# Designing a minibinder against a BMC domain protein

The surface this binder covers is a helix rich in valine and alanine, the edge of a neighboring strand, and the loops around them. It belongs to a BMC domain-containing protein from the Terrabacteria group, and the sequence shown may be just one domain of that protein.

Target: MKPQQHALGMIETKGVAGLVAAADAAAKTADVRVTLYEKADAGLVTIYVLGEVAAVKASVDAGGEAARQVGQLLATHVIPRPDASLWNMLEKLMPPE

Starting binder, 85 residues: SKLSPEEKEKFIEKAIEAVVSIMKEIGFEESKDKIRKLVYEAQKDITEEEIKEDKEFFKKLLPKLSPRTRKHVEEYIKIMEKILQ

Here is the predicted structure of the unmutated complex.
């Protein structure tokens, strides 16, 4: 268990411009790992932002703002300490090497 | 209608190529197959308003891209401009 290693940020966007805008801004703003989550709902994309809490908060704020400027932002979330069920999902999305 | 099925398929393929190249450039560790699925779902029911939003964004992004990614994005912009004519 790594209680201080990762926070989880989420940026939910509509469309590919929102996806690109959020991913680019989030990746540039702080030392985070940015990955995609496939959703069952058509046209909705969630970008996961992983890293230390402060970095994740900064990157989610920047990515959400970028998606909003394109008109594609739906929601943002930061979970500072994901629980065990989210941990299992996160490990599937973040292969170590 | 503005798009034949063949033109729609080409539009989606150009979108996939552009987005894959961008995601690789910004350090995404996702597979091309994952990005393809996401782009396909977003593009198959895309509205004209959404195409306008996408075009404006990608035009503004273009000068910030590496030469390889820029070529893919330019081709995607060209198809979006054709659709919007």
């Amino acid at each position: 268990m790594k209680p201080q290693q990762h926070a989880l940020g989420m940026i939910e966007t509509k469309g590919v411009a929102g996806l690109v805008a959020a991913a680019d801004a989030a990746a540039k703003t702080a030392d985070v790992r940015v990955t995609l989550y496939e959703k069952a709902d058509a046209g909705l994309v969630t970008i996961y932002v992983l890293g230390e809490v402060a970095a994740v908060k900064a990157s989610v704020d920047a990515g959400g703002e970028a998606a909003r400027q394109v008109g594609q932002l739906l929601a943002t979330h930061v979970i500072p300490r994901p629980d065990a069920s989210l941990w299992n999902m996160l490990e599937k999305l973040m292969p170590p090497e | 209608s503005k798009l034949s099925p063949e033109e729609k398929e080409k539009f989606i393929e150009k979108a996939i190529e552009a987005v894959v190249s961008i995601m690789k450039e910004i350090g995404f560790e996702e597979s091309k197959d994952k990005i393809r699925k996401l782009v396909y779902e977003a593009q198959k029911d895309i509205t004209e308003e959404e195409i306008k939003e996408d075009k404006e964004f990608f035009k503004k992004l273009l000068p910030k891209l590496s030469p390889r990614t820029r070529k893919h994005v330019e081709e995607y912009i060209k198809i979006m401009e054709k659709i919007l004519q």

Every structure and binding outcome here is a computed prediction, with no experimental measurement behind it.

At the start, the binder's first and third helices lie against the target helix around Val20. Its second helix and the preceding loop meet the target strand around Leu36. All mutations are in the binder. Each trial is made on the best design so far and compared with it, and only improvements are carried forward.

1. Is Lys34Tyr + Leu84Ala predicted to make a better binder, a worse one or an equivalent one? An equivalent one. In the second helix, Tyr34 keeps the lysine's hydrogen bond to the backbone of target Leu36, packs against that residue and adds a bond to the backbone of target Glu38. Position 84 has no lasting contact either way. The extra contacts bring no evident gain.

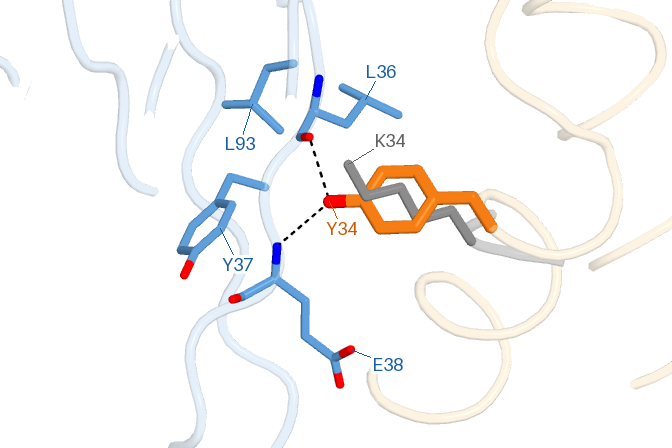
Lys34Tyr beside target Leu36, Tyr37, Glu38 and Leu93, with the old side chain in gray, the new one in orange and target residues in blue. Here and below, any dashes link polar atoms that lie close in one sampled model; the text follows the consensus of the predictions, so the two can differ.

2. Does the Glu41Gln variant bind more tightly in the model than the best design so far? No, predicted binding is essentially unchanged. Glu41, in the second helix, only grazes target Gly43, whereas Gln41 rests against target Glu38. Removing a negative charge near that glutamate seems to matter little.

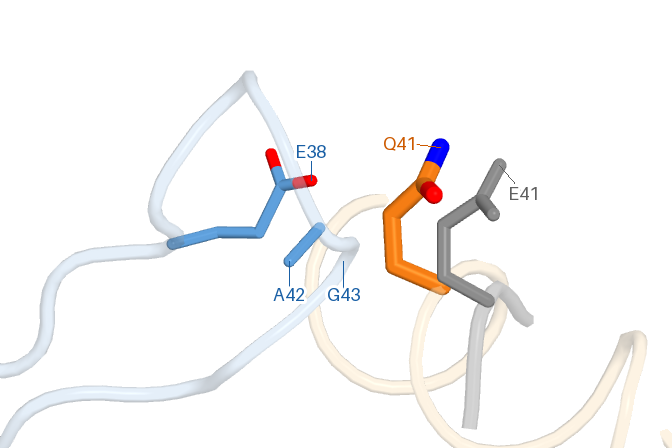
Glu41Gln with target Glu38, Ala42 and Gly43.

3. Is predicted binding better after Leu38Glu? No, it is about the same. Leu38, also in the second helix, packs against target Leu36, Glu38 and Val45, and the glutamate merely brushes these and their neighbors. The contacts do not explain why losing this packing costs so little.

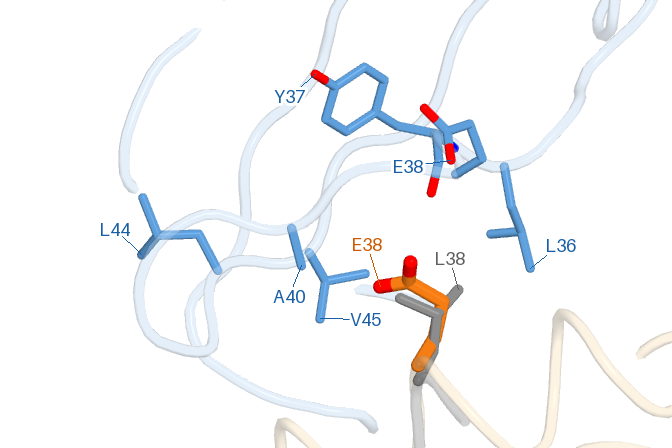
Leu38Glu with target Leu36, Tyr37, Glu38, Ala40 and Val45.

4. Does Glu53Lys give the binder better computed affinity? Yes, and it is carried forward. In the third helix, Glu53 lightly touches target Val70 and Gln72, while Lys53 has no stable partner in this model. Elsewhere, binder Val19 gains contact with target Val16, and binder Glu29 with target Pro95. The charge reversal may help the binder settle, but no direct contact accounts for the gain.

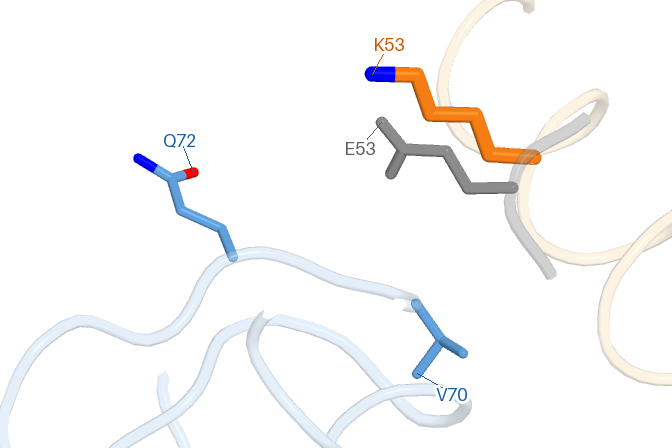
Glu53Lys with target Val70 and Gln72.

5. Would Lys37Arg + Ala42Val make predicted binding worse or better? Better, so both second-helix mutations stay. Ala42 touches only target Gly15, while Val42 also reaches target Val16 and Gly43. Arg37 gives up the lysine's packing against target Glu38. A slightly larger nonpolar side chain plausibly fills the space beside the glycines, though this trial cannot divide the credit.

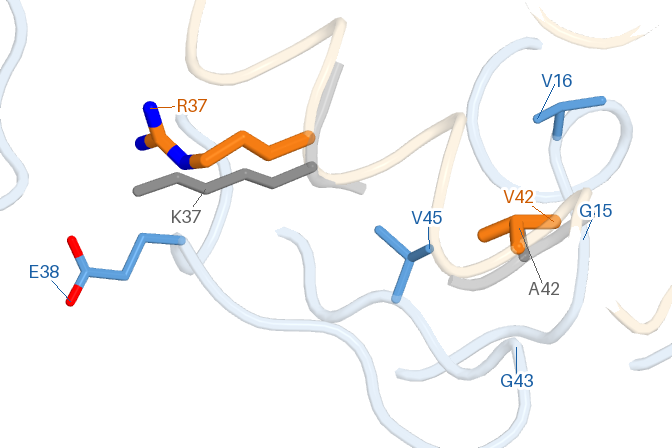
Lys37Arg + Ala42Val with target Gly15, Val16, Glu38, Gly43 and Val45.

6. Should we expect Gln43Phe to leave binding intact or change it? Expect a large change for the worse. Both side chains touch target Val16 from the second helix. With the phenylalanine, however, binder Val39 loses target Val16 and binder Val42 loses target Gly15 and Gly43. The ring may disturb its neighbors' fit, outweighing a new salt bridge from binder Arg37 to target Glu38.

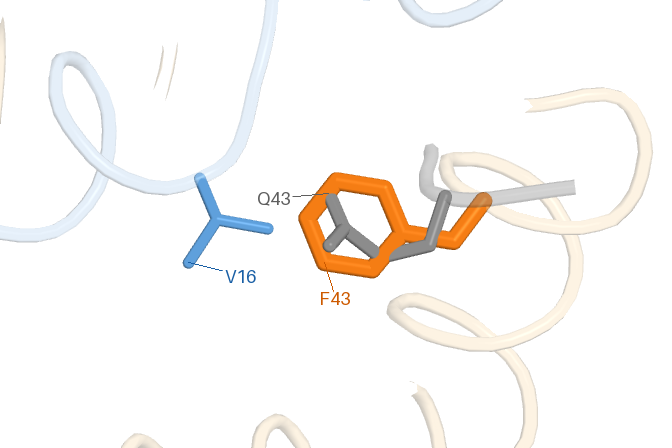
Gln43Phe with target Val16.

7. How does Glu30Asn + Leu38Ala rate in the prediction: better, worse or equivalent? Worse. In the loop, Asn30 preserves the hydrogen bonds to target Thr35 and the Leu36 backbone but no longer packs against Thr35. Ala38 loses the leucine's close fit with target Leu36, Lys39 and Ala40, and binder Lys34 loses its backbone bond to target Leu36. Either shortened side chain could be loosening the hold on the strand.

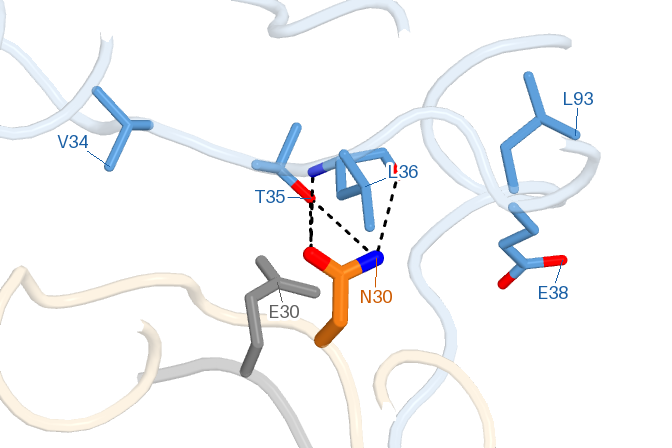
Glu30Asn with target Val34, Thr35, Leu36, Glu38 and Leu93.

8. Is the Glu30Lys + Gln43Arg variant predicted to bind more tightly? No, far more weakly. Lys30 abandons the hydrogen bonds to target Thr35 and Leu36 and only skims target Glu97. Arg43 still touches target Val16. A lysine side chain cannot accept hydrogen bonds as glutamate does, which is a likely cost, although the arginine may contribute too.

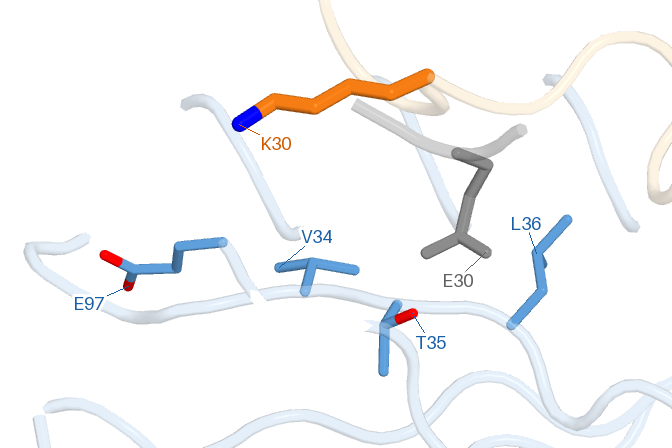
Glu30Lys with target Val34, Thr35, Leu36 and Glu97.

9. Is modelled binding better after Glu29Phe + Leu38Arg, or not? It is much worse. Loop position 29 trades faint contact with target Pro95 and Pro96 for faint contact with target Val34 and Thr35. Arg38 hydrogen-bonds to the backbone of target Tyr37 and Glu38 but loses the packing against target Leu36. Binder Val19, Phe28 and Val42 each lose a contact, suggesting that the new bonds come at the expense of the surrounding fit.

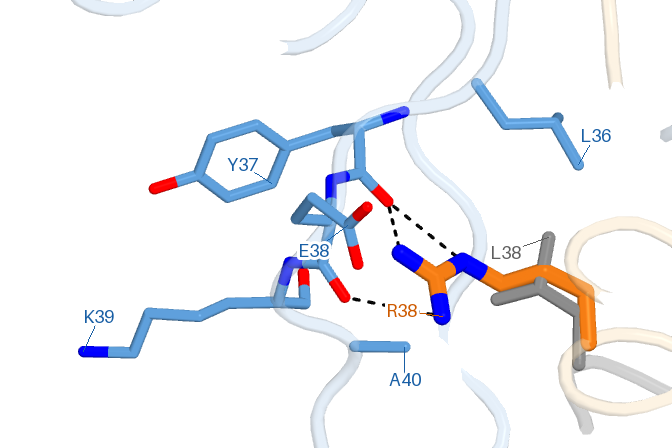
Leu38Arg with target Leu36, Tyr37, Glu38, Lys39 and Ala40.

10. Does Leu38Arg + Asp54Val improve predicted affinity? No, it is far poorer. Beforehand, Leu38 packs against target Leu36, Lys39 and Ala40, and Asp54 in the third helix lies at the fringe of target Val16 and Ala17. The variant cannot be placed reliably on the target, so its contacts are unknown. Arg38 is suspect after two large losses, but it has a companion mutation both times.

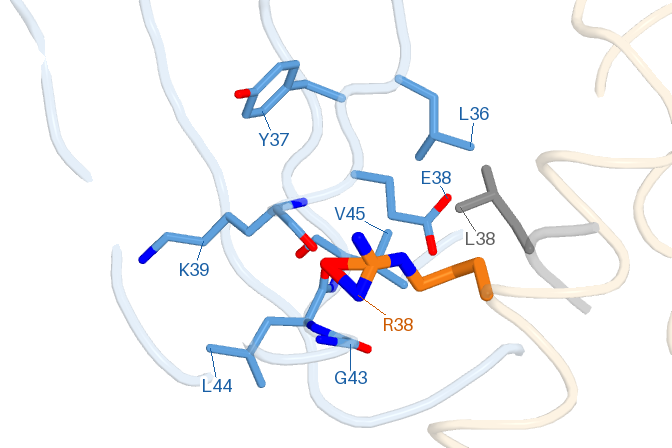
Leu38Arg with target Leu36, Tyr37, Glu38, Lys39 and Val45.

11. Would Asp45Asn + Leu61Lys help or harm binding in the model? The pair is predicted to help, and is carried forward. Leu61, in the third helix, hardly reaches target Val20, whereas Lys61 forms a salt bridge with target Asp24. Loop position 45 makes no sustained contact before or after. The new charge pair is the most visible explanation, but neither mutation is tested alone.

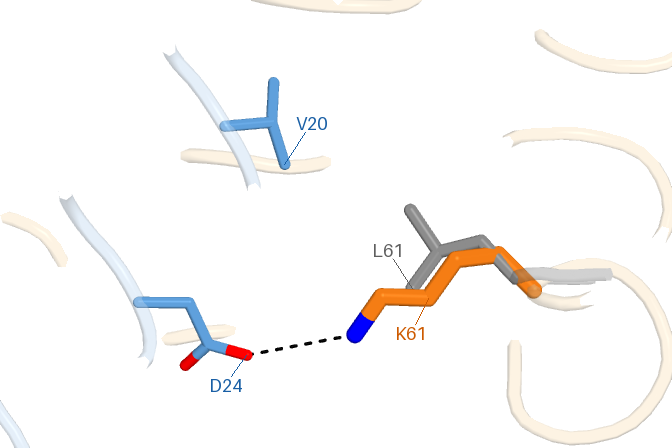
Leu61Lys with target Val20 and Asp24.

12. Should we expect binding to hold steady after Val19Phe + Glu50Gln, or to change? Expect it to become much worse. In the first helix, Phe19 touches target Val16 and Val20 just as valine does. In the third, Glu50 has a salt bridge to target Lys14 and hydrogen bonds to target Gln72, all of which neutral Gln50 loses. Binder Lys53 also loses a bond it has by now made to the backbone of target Gly71. The broken polar network is a likely cause, though the bulky ring may share the blame.

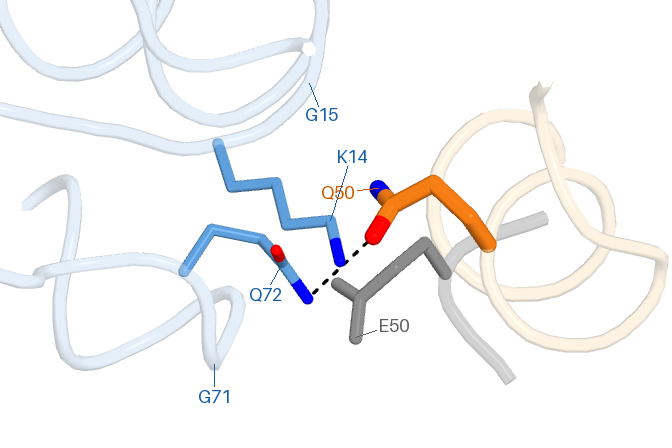
Glu50Gln with target Lys14, Gly15, Gly71 and Gln72.

13. Does Leu38Phe yield a better, worse or equivalent predicted binder? A worse one. The ring keeps contact with target Leu36 but swaps target Lys39 and Ala40 for Tyr37, Glu38 and Val45. Binder Glu41 loses target Ala40, and binder Lys61 loses its salt bridge. Accommodating the extra bulk may shift the binder.

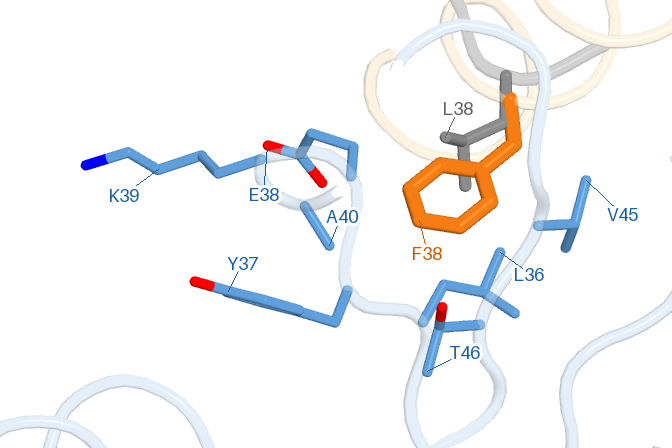
Leu38Phe with target Leu36, Tyr37, Glu38, Lys39, Ala40 and Val45.

14. Is the Arg37Thr variant expected to bind more tightly? No, more weakly. Arg37 has only glancing contact with target Glu38, and threonine has none that persists. Binder Glu50 also drops a hydrogen bond to target Gln72. Lost attraction to the glutamate or threonine's poorer suitability for a helix could contribute, but the contacts leave this open.

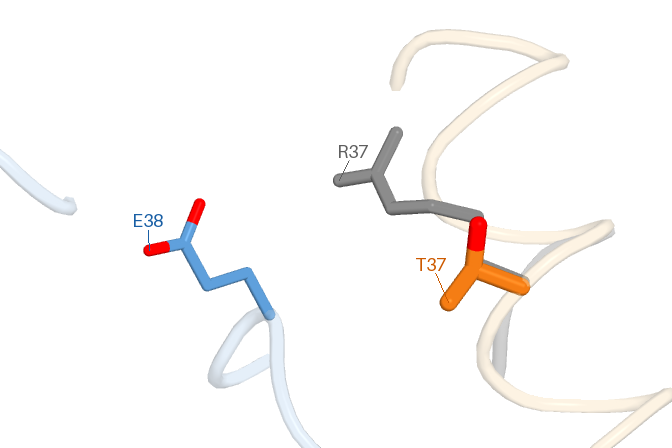
Arg37Thr with target Glu38.

15. Is computed binding better after Phe57Glu? No, it is roughly unchanged. Phe57, in the third helix, covers target Ala17, Val20, Ala21 and Val70, while glutamate retains only Ala17 and Val70. The salt bridge from binder Lys61 disappears too. The contacts do not explain this tolerance, which cautions against treating either the ring or that bridge as essential.

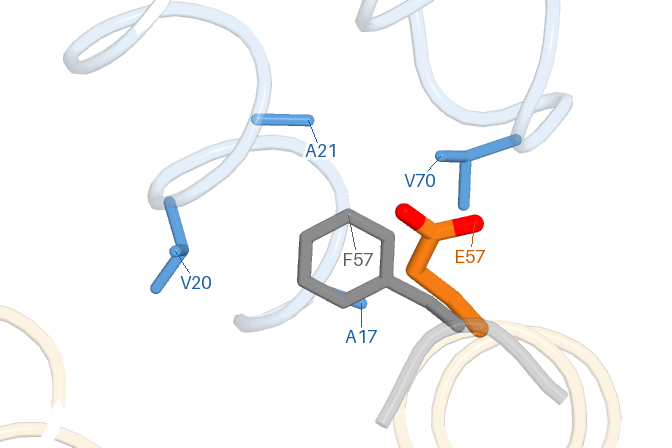
Phe57Glu with target Ala17, Val20, Ala21 and Val70.

16. Does Lys34Glu + Val42Ala raise predicted affinity? No, it lowers it sharply. Glu34 forms a salt bridge with target Lys92, giving up the bond to the backbone of target Leu36. Unlike lysine or tyrosine, a charged glutamate cannot donate a hydrogen bond to a backbone carbonyl. Ala42 keeps target Gly15 but loses target Val16. Either loss could matter.

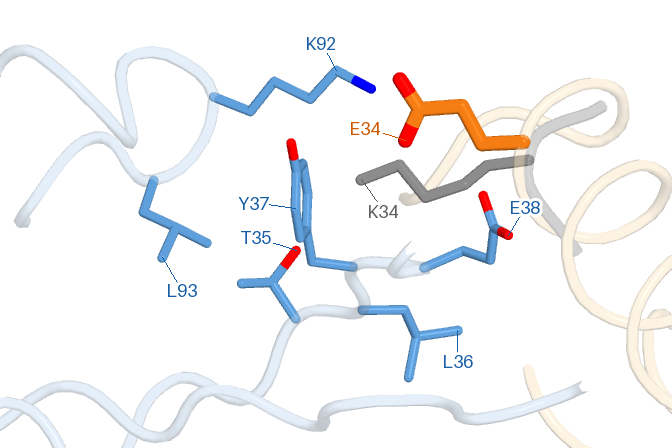
Lys34Glu with target Thr35, Leu36, Glu38 and Lys92.

17. Would Gln43Glu + Phe58Tyr make modelled binding worse or better? Far worse. Glu43 stays against target Val16, placing a charge beside a nonpolar side chain. In the third helix, Tyr58 only skirts target Val16 and Ala17, where phenylalanine packs, and binder Glu50 loses its bonds to target Gln72. Added polarity at either position may suit this hydrophobic patch poorly.

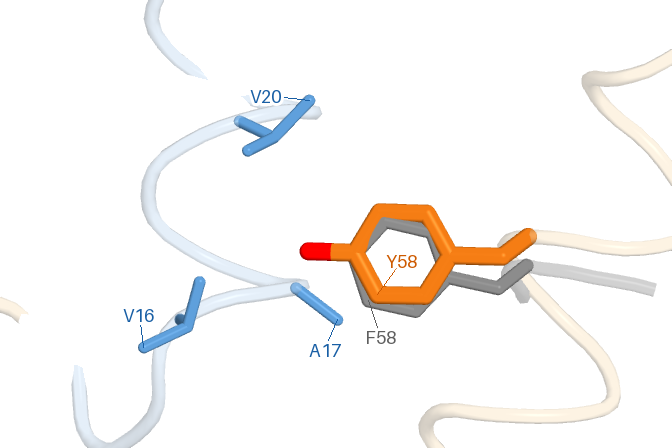
Phe58Tyr with target Val16, Ala17 and Val20.

18. Should we expect Ile26Pro + Glu30Pro to preserve binding or alter it? Expect a steep decline. In the first helix, Pro26 loses the isoleucine's packing against target Asp24. Pro30 still touches target Leu36 but loses the hydrogen bonds to it and to Thr35. New backbone bonds from binder Gly27 and Glu29 to target Val34 do not compensate. The prolines probably reshape the helix end and loop.

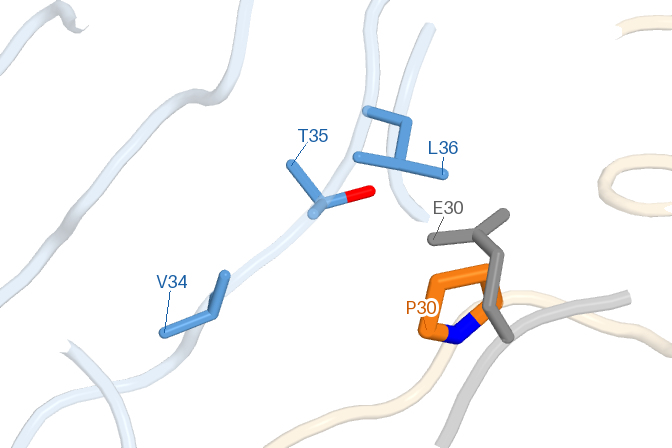
Glu30Pro with target Val34, Thr35 and Leu36.

The best design overall comes from trial 11 and carries Lys37Arg + Ala42Val + Asp45Asn + Glu53Lys + Leu61Lys. It is predicted to bind far better than the starting binder, with a confidently modelled interface.

Final binder: SKLSPEEKEKFIEKAIEAVVSIMKEIGFEESKDKIRRLVYEVQKNITEEEIKKDKEFFKKKLPKLSPRTRKHVEEYIKIMEKILQ

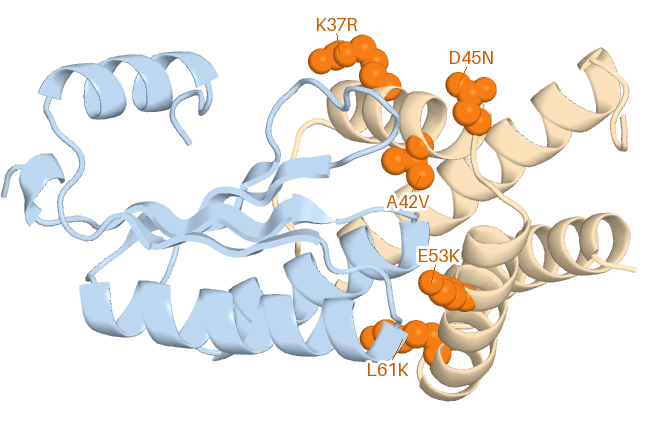
The whole final complex, with the target in pale blue, the binder in pale orange and the side chains that differ from the start as orange spheres.

What does this target want from a binder? The predictions favor nonpolar cover for target Val16, Ala17 and Val20, supplied by binder Val19, Met23, Val39, Val42 and Phe58, with Gln43 alongside. Binder Phe57 lies there too but can give way to glutamate. Along the target strand, the favored design has Phe28 for packing, a hydrogen-bond acceptor at position 30 and a donor at 34. Position 38 appears to suit a medium-sized side chain, with leucine and glutamate faring alike.

Around the rim, the predictions favor binder Glu50 facing target Lys14 and Gln72, Lys53 near target Gly71, Lys61 facing target Asp24, and arginine over threonine at 37. In the final model, binder Asp54 also hydrogen-bonds to the backbone of target Val16 and Ala17.

The clearest substitutions to avoid, each predicted to weaken binding alone, are phenylalanine at 38 or 43 and threonine at 37. Evidence from paired mutations also counts, less firmly, against arginine at 38, charge at 43, tyrosine at 58, prolines at 26 and 30, and removing the hydrogen bonds made by positions 30, 34 and 50.